# Reading a minibinder's interface with a bacterial nucleotidyltransferase

A histidine sits on a helix of our target, a putative bacterial nucleotidyltransferase, where two helices of an 80-residue minibinder meet it. The site also offers aromatic rings, a loop and a cluster of aspartates. All structures and binding effects here come from computational prediction, not laboratory measurement.

Target: MLSFLDLERLKERITEVMHPDKIYLFGSYANGNATDESDVDILVVMDSELPPHKRNVAVKRLFPQRTFSLDAFVYTPQEFARYKDIPGTLIYNAAHYGRLLHG

Starting binder: MSEDERERRIIEGLAKILEPLVVHRAKQLGRNPYELGRSYFMQAKVAGSRFLTRLWRRVVELLAEYTDREEAKEASEAAQ

This is the structural model for those sequences.
Amino acid sequence: MLSFLDLERLKERITEVMHPDKIYLFGSYANGNATDESDVDILVVMDSELPPHKRNVAVKRLFPQRTFSLDAFVYTPQEFARYKDIPGTLIYNAAHYGRLLHG
Amino acid sequence: MSEDERERRIIEGLAKILEPLVVHRAKQLGRNPYELGRSYFMQAKVAGSRFLTRLWRRVVELLAEYTDREEAKEASEAAQ
């Protein structure tokens, strides 16, 4: 299970390499219900020319020897703005129930 | 065979059944199949089911592969 320091290091690495507008932590880590089996769920807001299904690979490659399950969700600022107030979307969940790590 | 290996085989079989159903449903809805699969994946996480989370992660991986194949077909057809 990741500590606060581990999450800070994760955020710093993504920020340094990818220069995102925002990083949200959401899911069980954001609401204090994480266990050893929990995924680390992050949403990264940044410009990308890649289709959605390829964007998360760039984030995961920053942590090639990770010992934890990482689910990365990368959206453009335009996509984020469009969906952040639409219930039932991943973006809405991160924006309203997540924790802003960067931005 | 370990319990984890048995579960992996069940997940693979189910994911291969579910992937084309998600593609079909996405086309009916006018939605991107990968994004539809991601929404089911998120729902599994909210429900807190380890099995469903592992299953839908695998379905999403298959949907990404499907999307890659469709993009390659479109690129090839556009180049003719």

Each step is compared with the baseline, the best design so far.

## Step 1

Does a variant with histidine in place of Arg57 and glutamate in place of Ala64 retain, exceed or fall short of the baseline's binding?

Prediction: It falls short. In the baseline, the binder's third helix sets Arg57 against target Asp39 and Asp71, and Ala64 against target His53. The variant cannot be placed reliably. Lost salt bridges may matter, but this pair cannot separate the swaps.

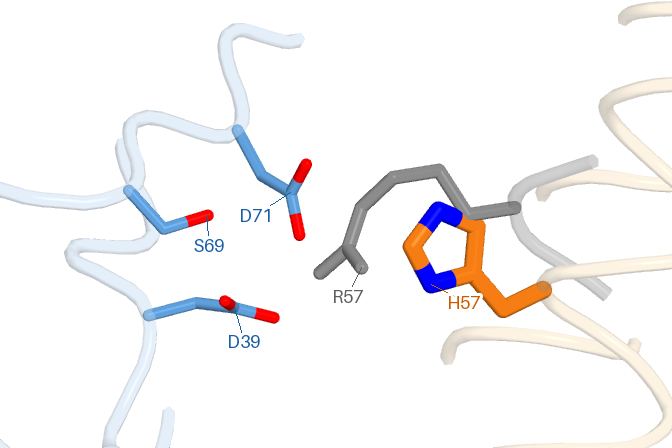
Histidine in place of Arg57, with the old side chain gray, the new one orange, and target Asp39, Ser69 and Asp71 blue. In every panel, a dashed line is a polar contact in that particular model; the description keeps to bonds found in a majority of the models.

## Step 2

True or false: would leucine in place of Arg57 favor binding?

Prediction: False; it disfavors binding. Again no dependable arrangement emerges. Leucine cannot form arginine's salt bridges, suggesting that the target's aspartates need a positive partner.

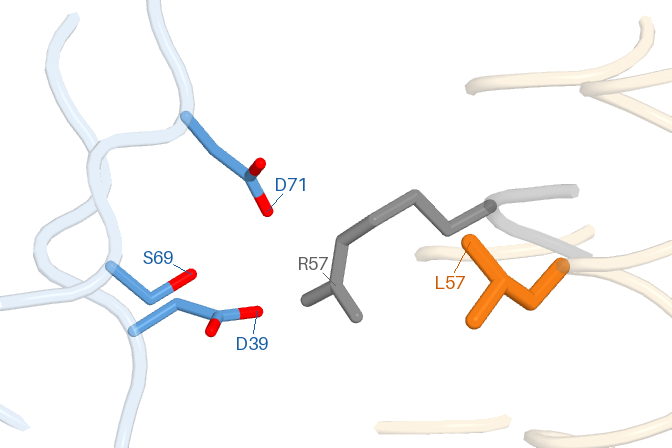
Leucine in place of Arg57, with target Asp39, Ser69 and Asp71.

## Step 3

With glutamine in place of Glu71, does the binder hold on any differently?

Prediction: Not really. Both third-helix side chains only graze target Pro51 and His53, so there seems little to lose. The baseline stays.

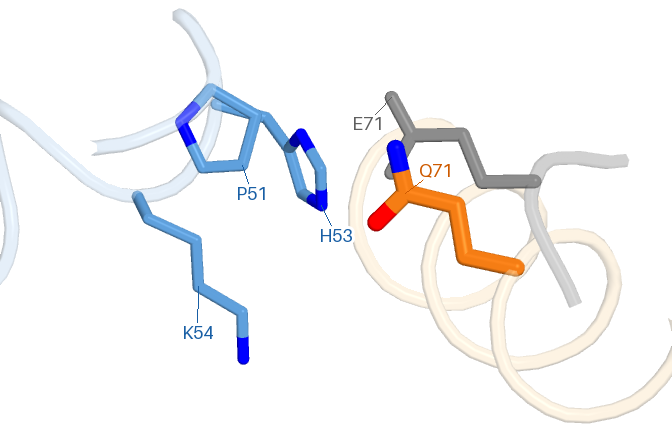
Glutamine in place of Glu71, with target Pro51, His53 and Lys54.

## Step 4

Is the binder likely to gain or lose affinity with histidine in place of Tyr34?

Prediction: Likely to lose it. On the second helix, Tyr34 rests against target Pro52 and His53. A smaller, more polar ring may cover them poorly, though the variant's placement is uncertain.

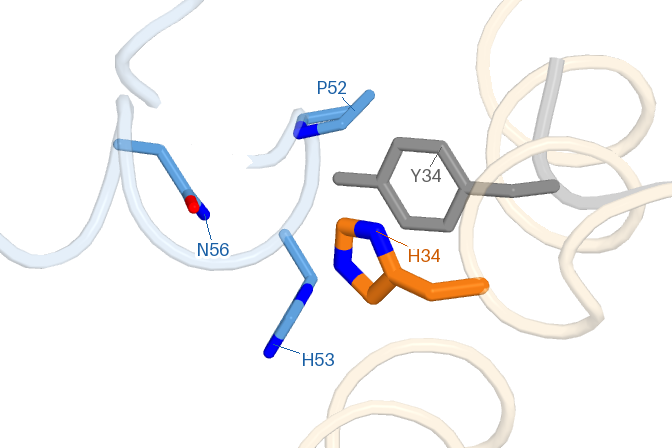
Histidine in place of Tyr34, with target Pro52, His53 and Asn56.

## Step 5

Is leucine in place of Arg38 neutral for binding?

Prediction: No, it is beneficial. This second-helix arginine touches target Phe73 and hydrogen-bonds to the backbone of target Ala72. Leucine gives up that bond but nestles against target Phe73 and Leu90, a greasy patch that probably suits an uncharged residue. Leu38 joins the baseline.

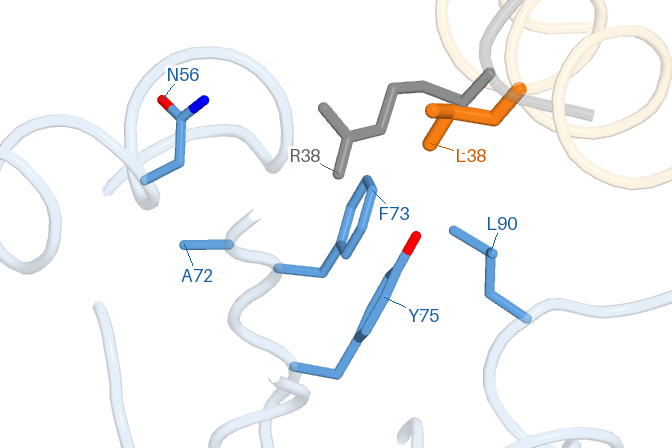
Leucine in place of Arg38, with target Ala72, Phe73 and Leu90.

## Step 6

Does a variant with glutamate in place of Ala64 retain, exceed or fall short of the baseline's binding?

Prediction: It retains it. Either residue leans on target His53, and Ala64 stays. This points to the Arg57 swap as the likelier culprit in step 1.

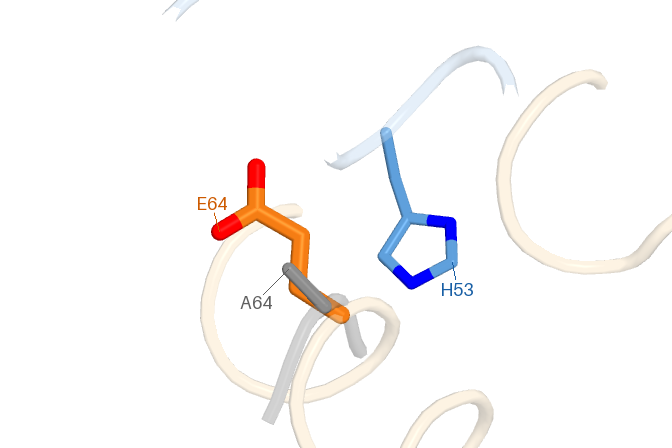
Glutamate in place of Ala64, with target His53.

## Step 7

True or false: would glycine in place of Thr67 favor binding?

Prediction: False; binding is about the same. Threonine, on the third helix, lies against target His53, while glycine hardly reaches it. That contact appears dispensable. The baseline is unchanged.

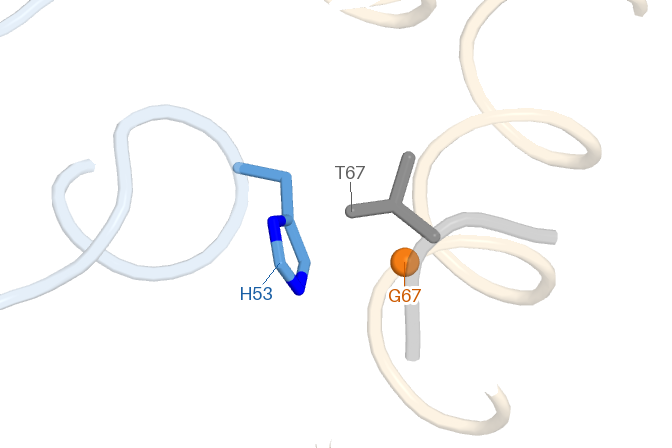
Glycine in place of Thr67, with target His53.

## Step 8

With aspartate in place of Ser39, does the binder hold on any differently?

Prediction: Yes, it holds on far better. The second-helix serine has no lasting partner, whereas aspartate meets target Thr89 and hydrogen-bonds to the backbone of target Leu90. Carboxylates accept bonds from backbone amides well, which may explain the gain. Binder Arg31 also engages target Tyr83. The swap carries forward.

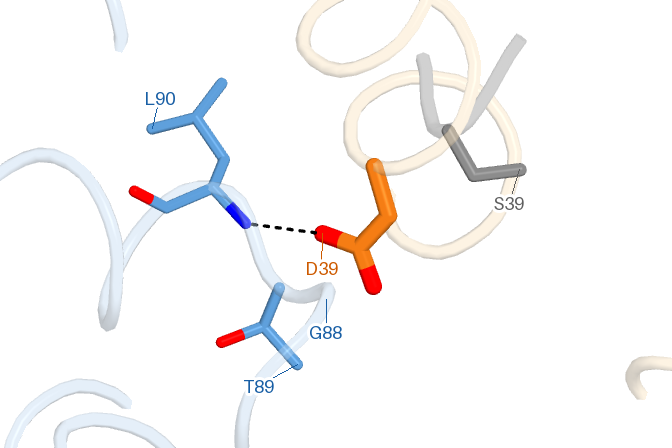
Aspartate in place of Ser39, with target Gly88, Thr89 and Leu90.

## Step 9

Is affinity likely to rise or fall with methionine in place of Ala64?

Prediction: Likely to fall. Methionine touches target His53 just as alanine and glutamate do, so the contacts do not explain the loss.

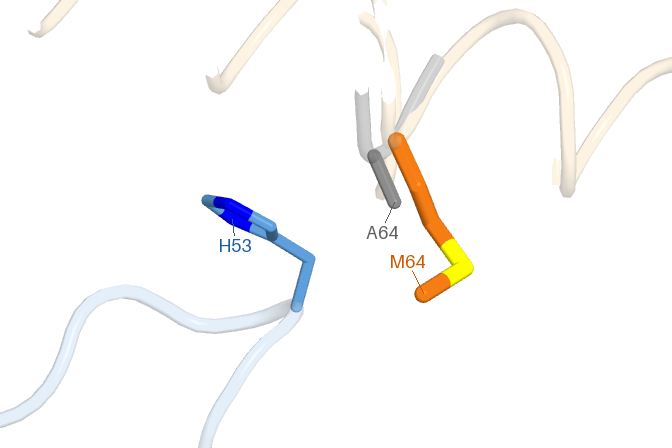
Methionine in place of Ala64, with target His53.

## Step 10

Is arginine in place of Glu35 neutral for binding?

Prediction: No, it is detrimental. From the second helix, both lie against target Pro52 and Tyr75. Glutamate sits near the like charge of target Glu79; arginine pairs with that acid but approaches target Arg55, and binder Arg31 loses its hydrogen bond to target Tyr83. Either charge seems to face repulsion here.

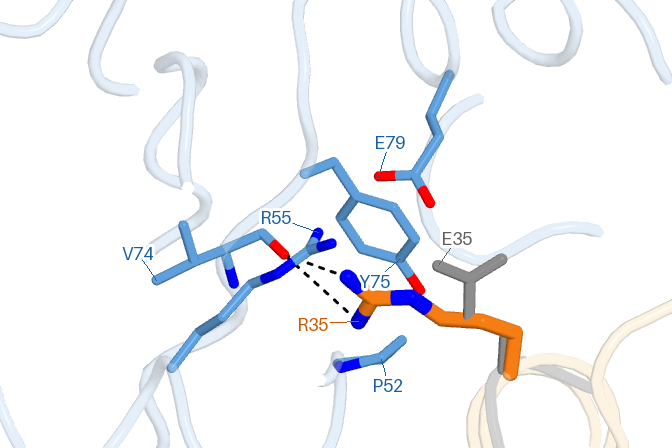
Arginine in place of Glu35, with target Pro52, Arg55, Tyr75 and Glu79.

## Step 11

With histidine in place of Asp39 and lysine in place of Ala64, does the binder match, exceed or fall short of the baseline?

Prediction: It falls far short. Histidine trades aspartate's contacts with target Thr89 and Leu90 for target Gly88, and binder Arg31 leaves target Tyr83. Lysine still touches target His53. Losing aspartate is a plausible cause, but neither swap is tested alone.

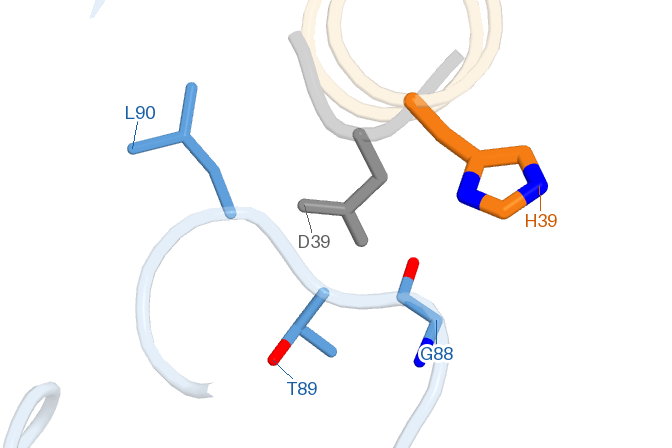
Histidine in place of binder Asp39, with target Gly88, Thr89 and Leu90.

## Step 12

True or false: would leucine in place of Tyr34 favor binding?

Prediction: False; it strongly disfavors binding. Leucine keeps contact with target His53 but loses target Pro52. Together with step 4, this suggests that spanning both takes a large aromatic ring.

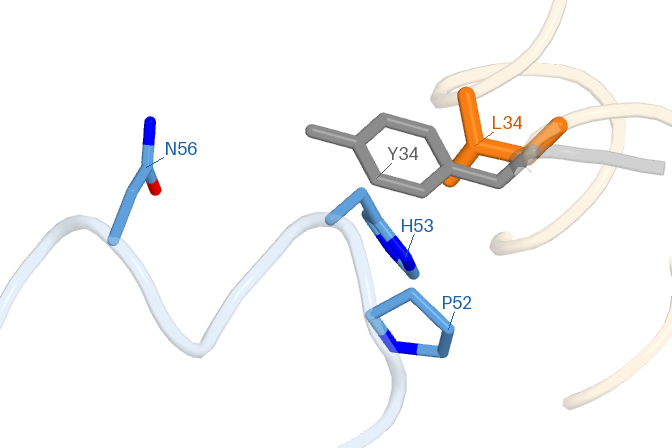
Leucine in place of Tyr34, with target Pro52, His53 and Asn56.

## Step 13

With isoleucine in place of Arg31, does the binder hold on any differently?

Prediction: Yes, its hold is far weaker. Arginine reaches from a binder loop to lie against target Tyr83 and hydrogen-bond to it. Isoleucine, shorter and nonpolar, finds no stable partner. Contacts with target Gly88 and Thr89 also vanish, so arginine may steady this whole edge.

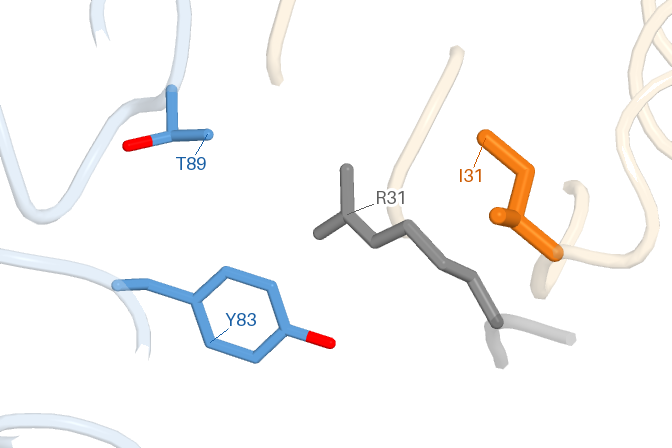
Isoleucine in place of Arg31, with target Tyr83 and Thr89.

## Step 14

Is the binder likely to gain or lose affinity with glutamine in place of Glu35 and glycine in place of Thr67?

Prediction: Likely to gain it. Glutamine stays against target Pro52 and Tyr75 and replaces the like-charge encounter with target Glu79 by a hydrogen bond. Glycine only brushes target His53, which gains hydrogen bonds with binder Glu71 and the backbone of binder Asp68. Glycine alone is neutral on an earlier baseline, so glutamine is the likelier contributor, though untested alone. Both carry forward.

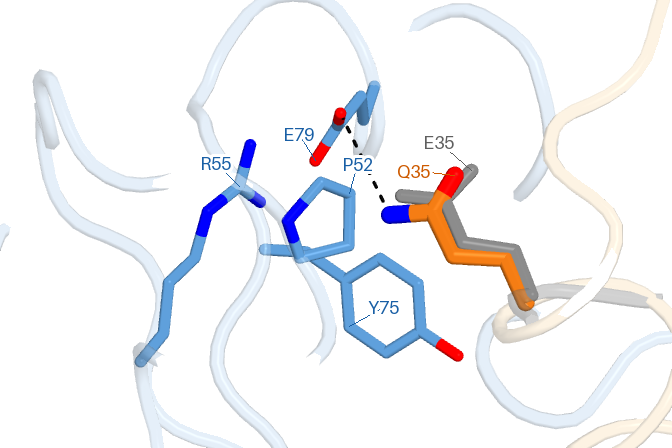
Glutamine in place of Glu35, with target Pro52, Arg55, Tyr75 and Glu79.

## Step 15

Is alanine in place of Leu38 neutral for binding?

Prediction: Yes, neutral. Both touch target Phe73, so step 5 may owe more to removing arginine than to leucine's bulk. Leu38 stays.

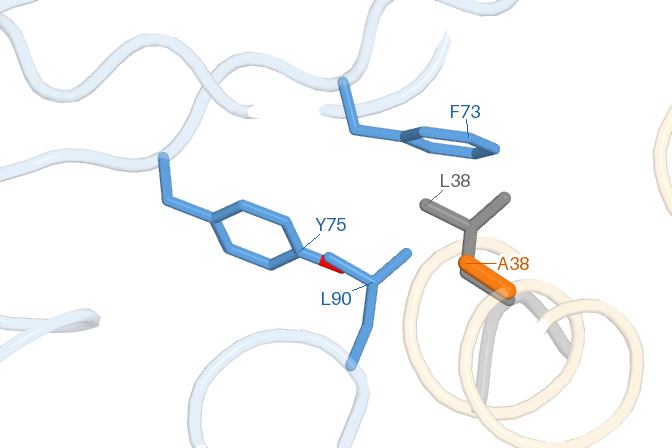
Alanine in place of Leu38, with target Phe73, Tyr75 and Leu90.

## Step 16

Does a variant with tryptophan in place of Met42 retain, exceed or fall short of the baseline's binding?

Prediction: It retains it. This second-helix methionine rests on target Leu90 and Asn93. Tryptophan also reaches target Phe26, Gly27, Asp41 and Phe73 and hydrogen-bonds to Asn93. However, binder Lys45 loses its salt bridge to target Asp71, perhaps offsetting the added contact. Met42 stays.

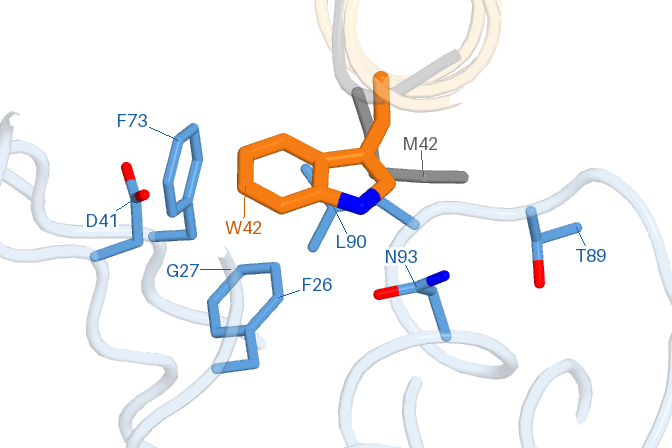
Tryptophan in place of Met42, with target Phe26, Asp41, Phe73, Leu90 and Asn93.

## The resulting design

The best design comes from step 14 and is predicted to bind far better than the start. It carries glutamine in place of Glu35, leucine in place of Arg38, aspartate in place of Ser39 and glycine in place of Thr67.

Final binder: MSEDERERRIIEGLAKILEPLVVHRAKQLGRNPYQLGLDYFMQAKVAGSRFLTRLWRRVVELLAEYGDREEAKEASEAAQ

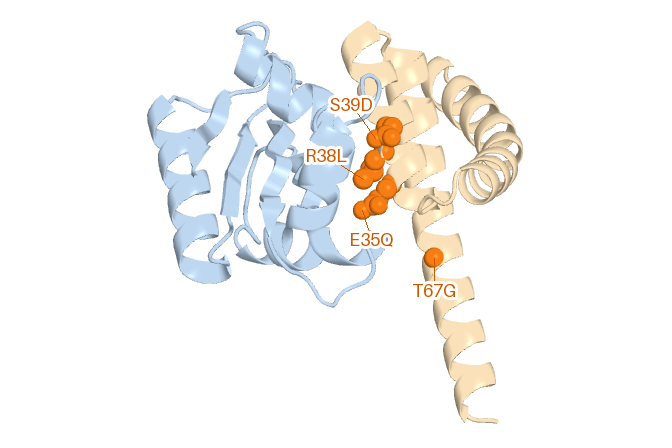
The final complex, with the target pale blue, the binder pale orange, and side chains that differ from the start as orange spheres.

## What does this target want?

The predictions favor a large aromatic ring at binder position 34, covering target Pro52 and His53; arginine at 31, reaching target Tyr83; and aspartate at 39, bonding to the backbone of target Leu90. They prefer a neutral, polar side chain at 35, between opposite target charges, and a nonpolar one at 38, beside target Phe73. Binder Arg57 supplies positive charge to the target's aspartates, as does Lys45, which no step tests.

They disfavor histidine or leucine at 34, either charge at 35, arginine at 38, methionine at 64, and nonpolar replacements for the arginines at 31 and 57. Binder positions 42, 67 and 71 tolerate the swaps tried, and added contact alone does not guarantee better predicted binding.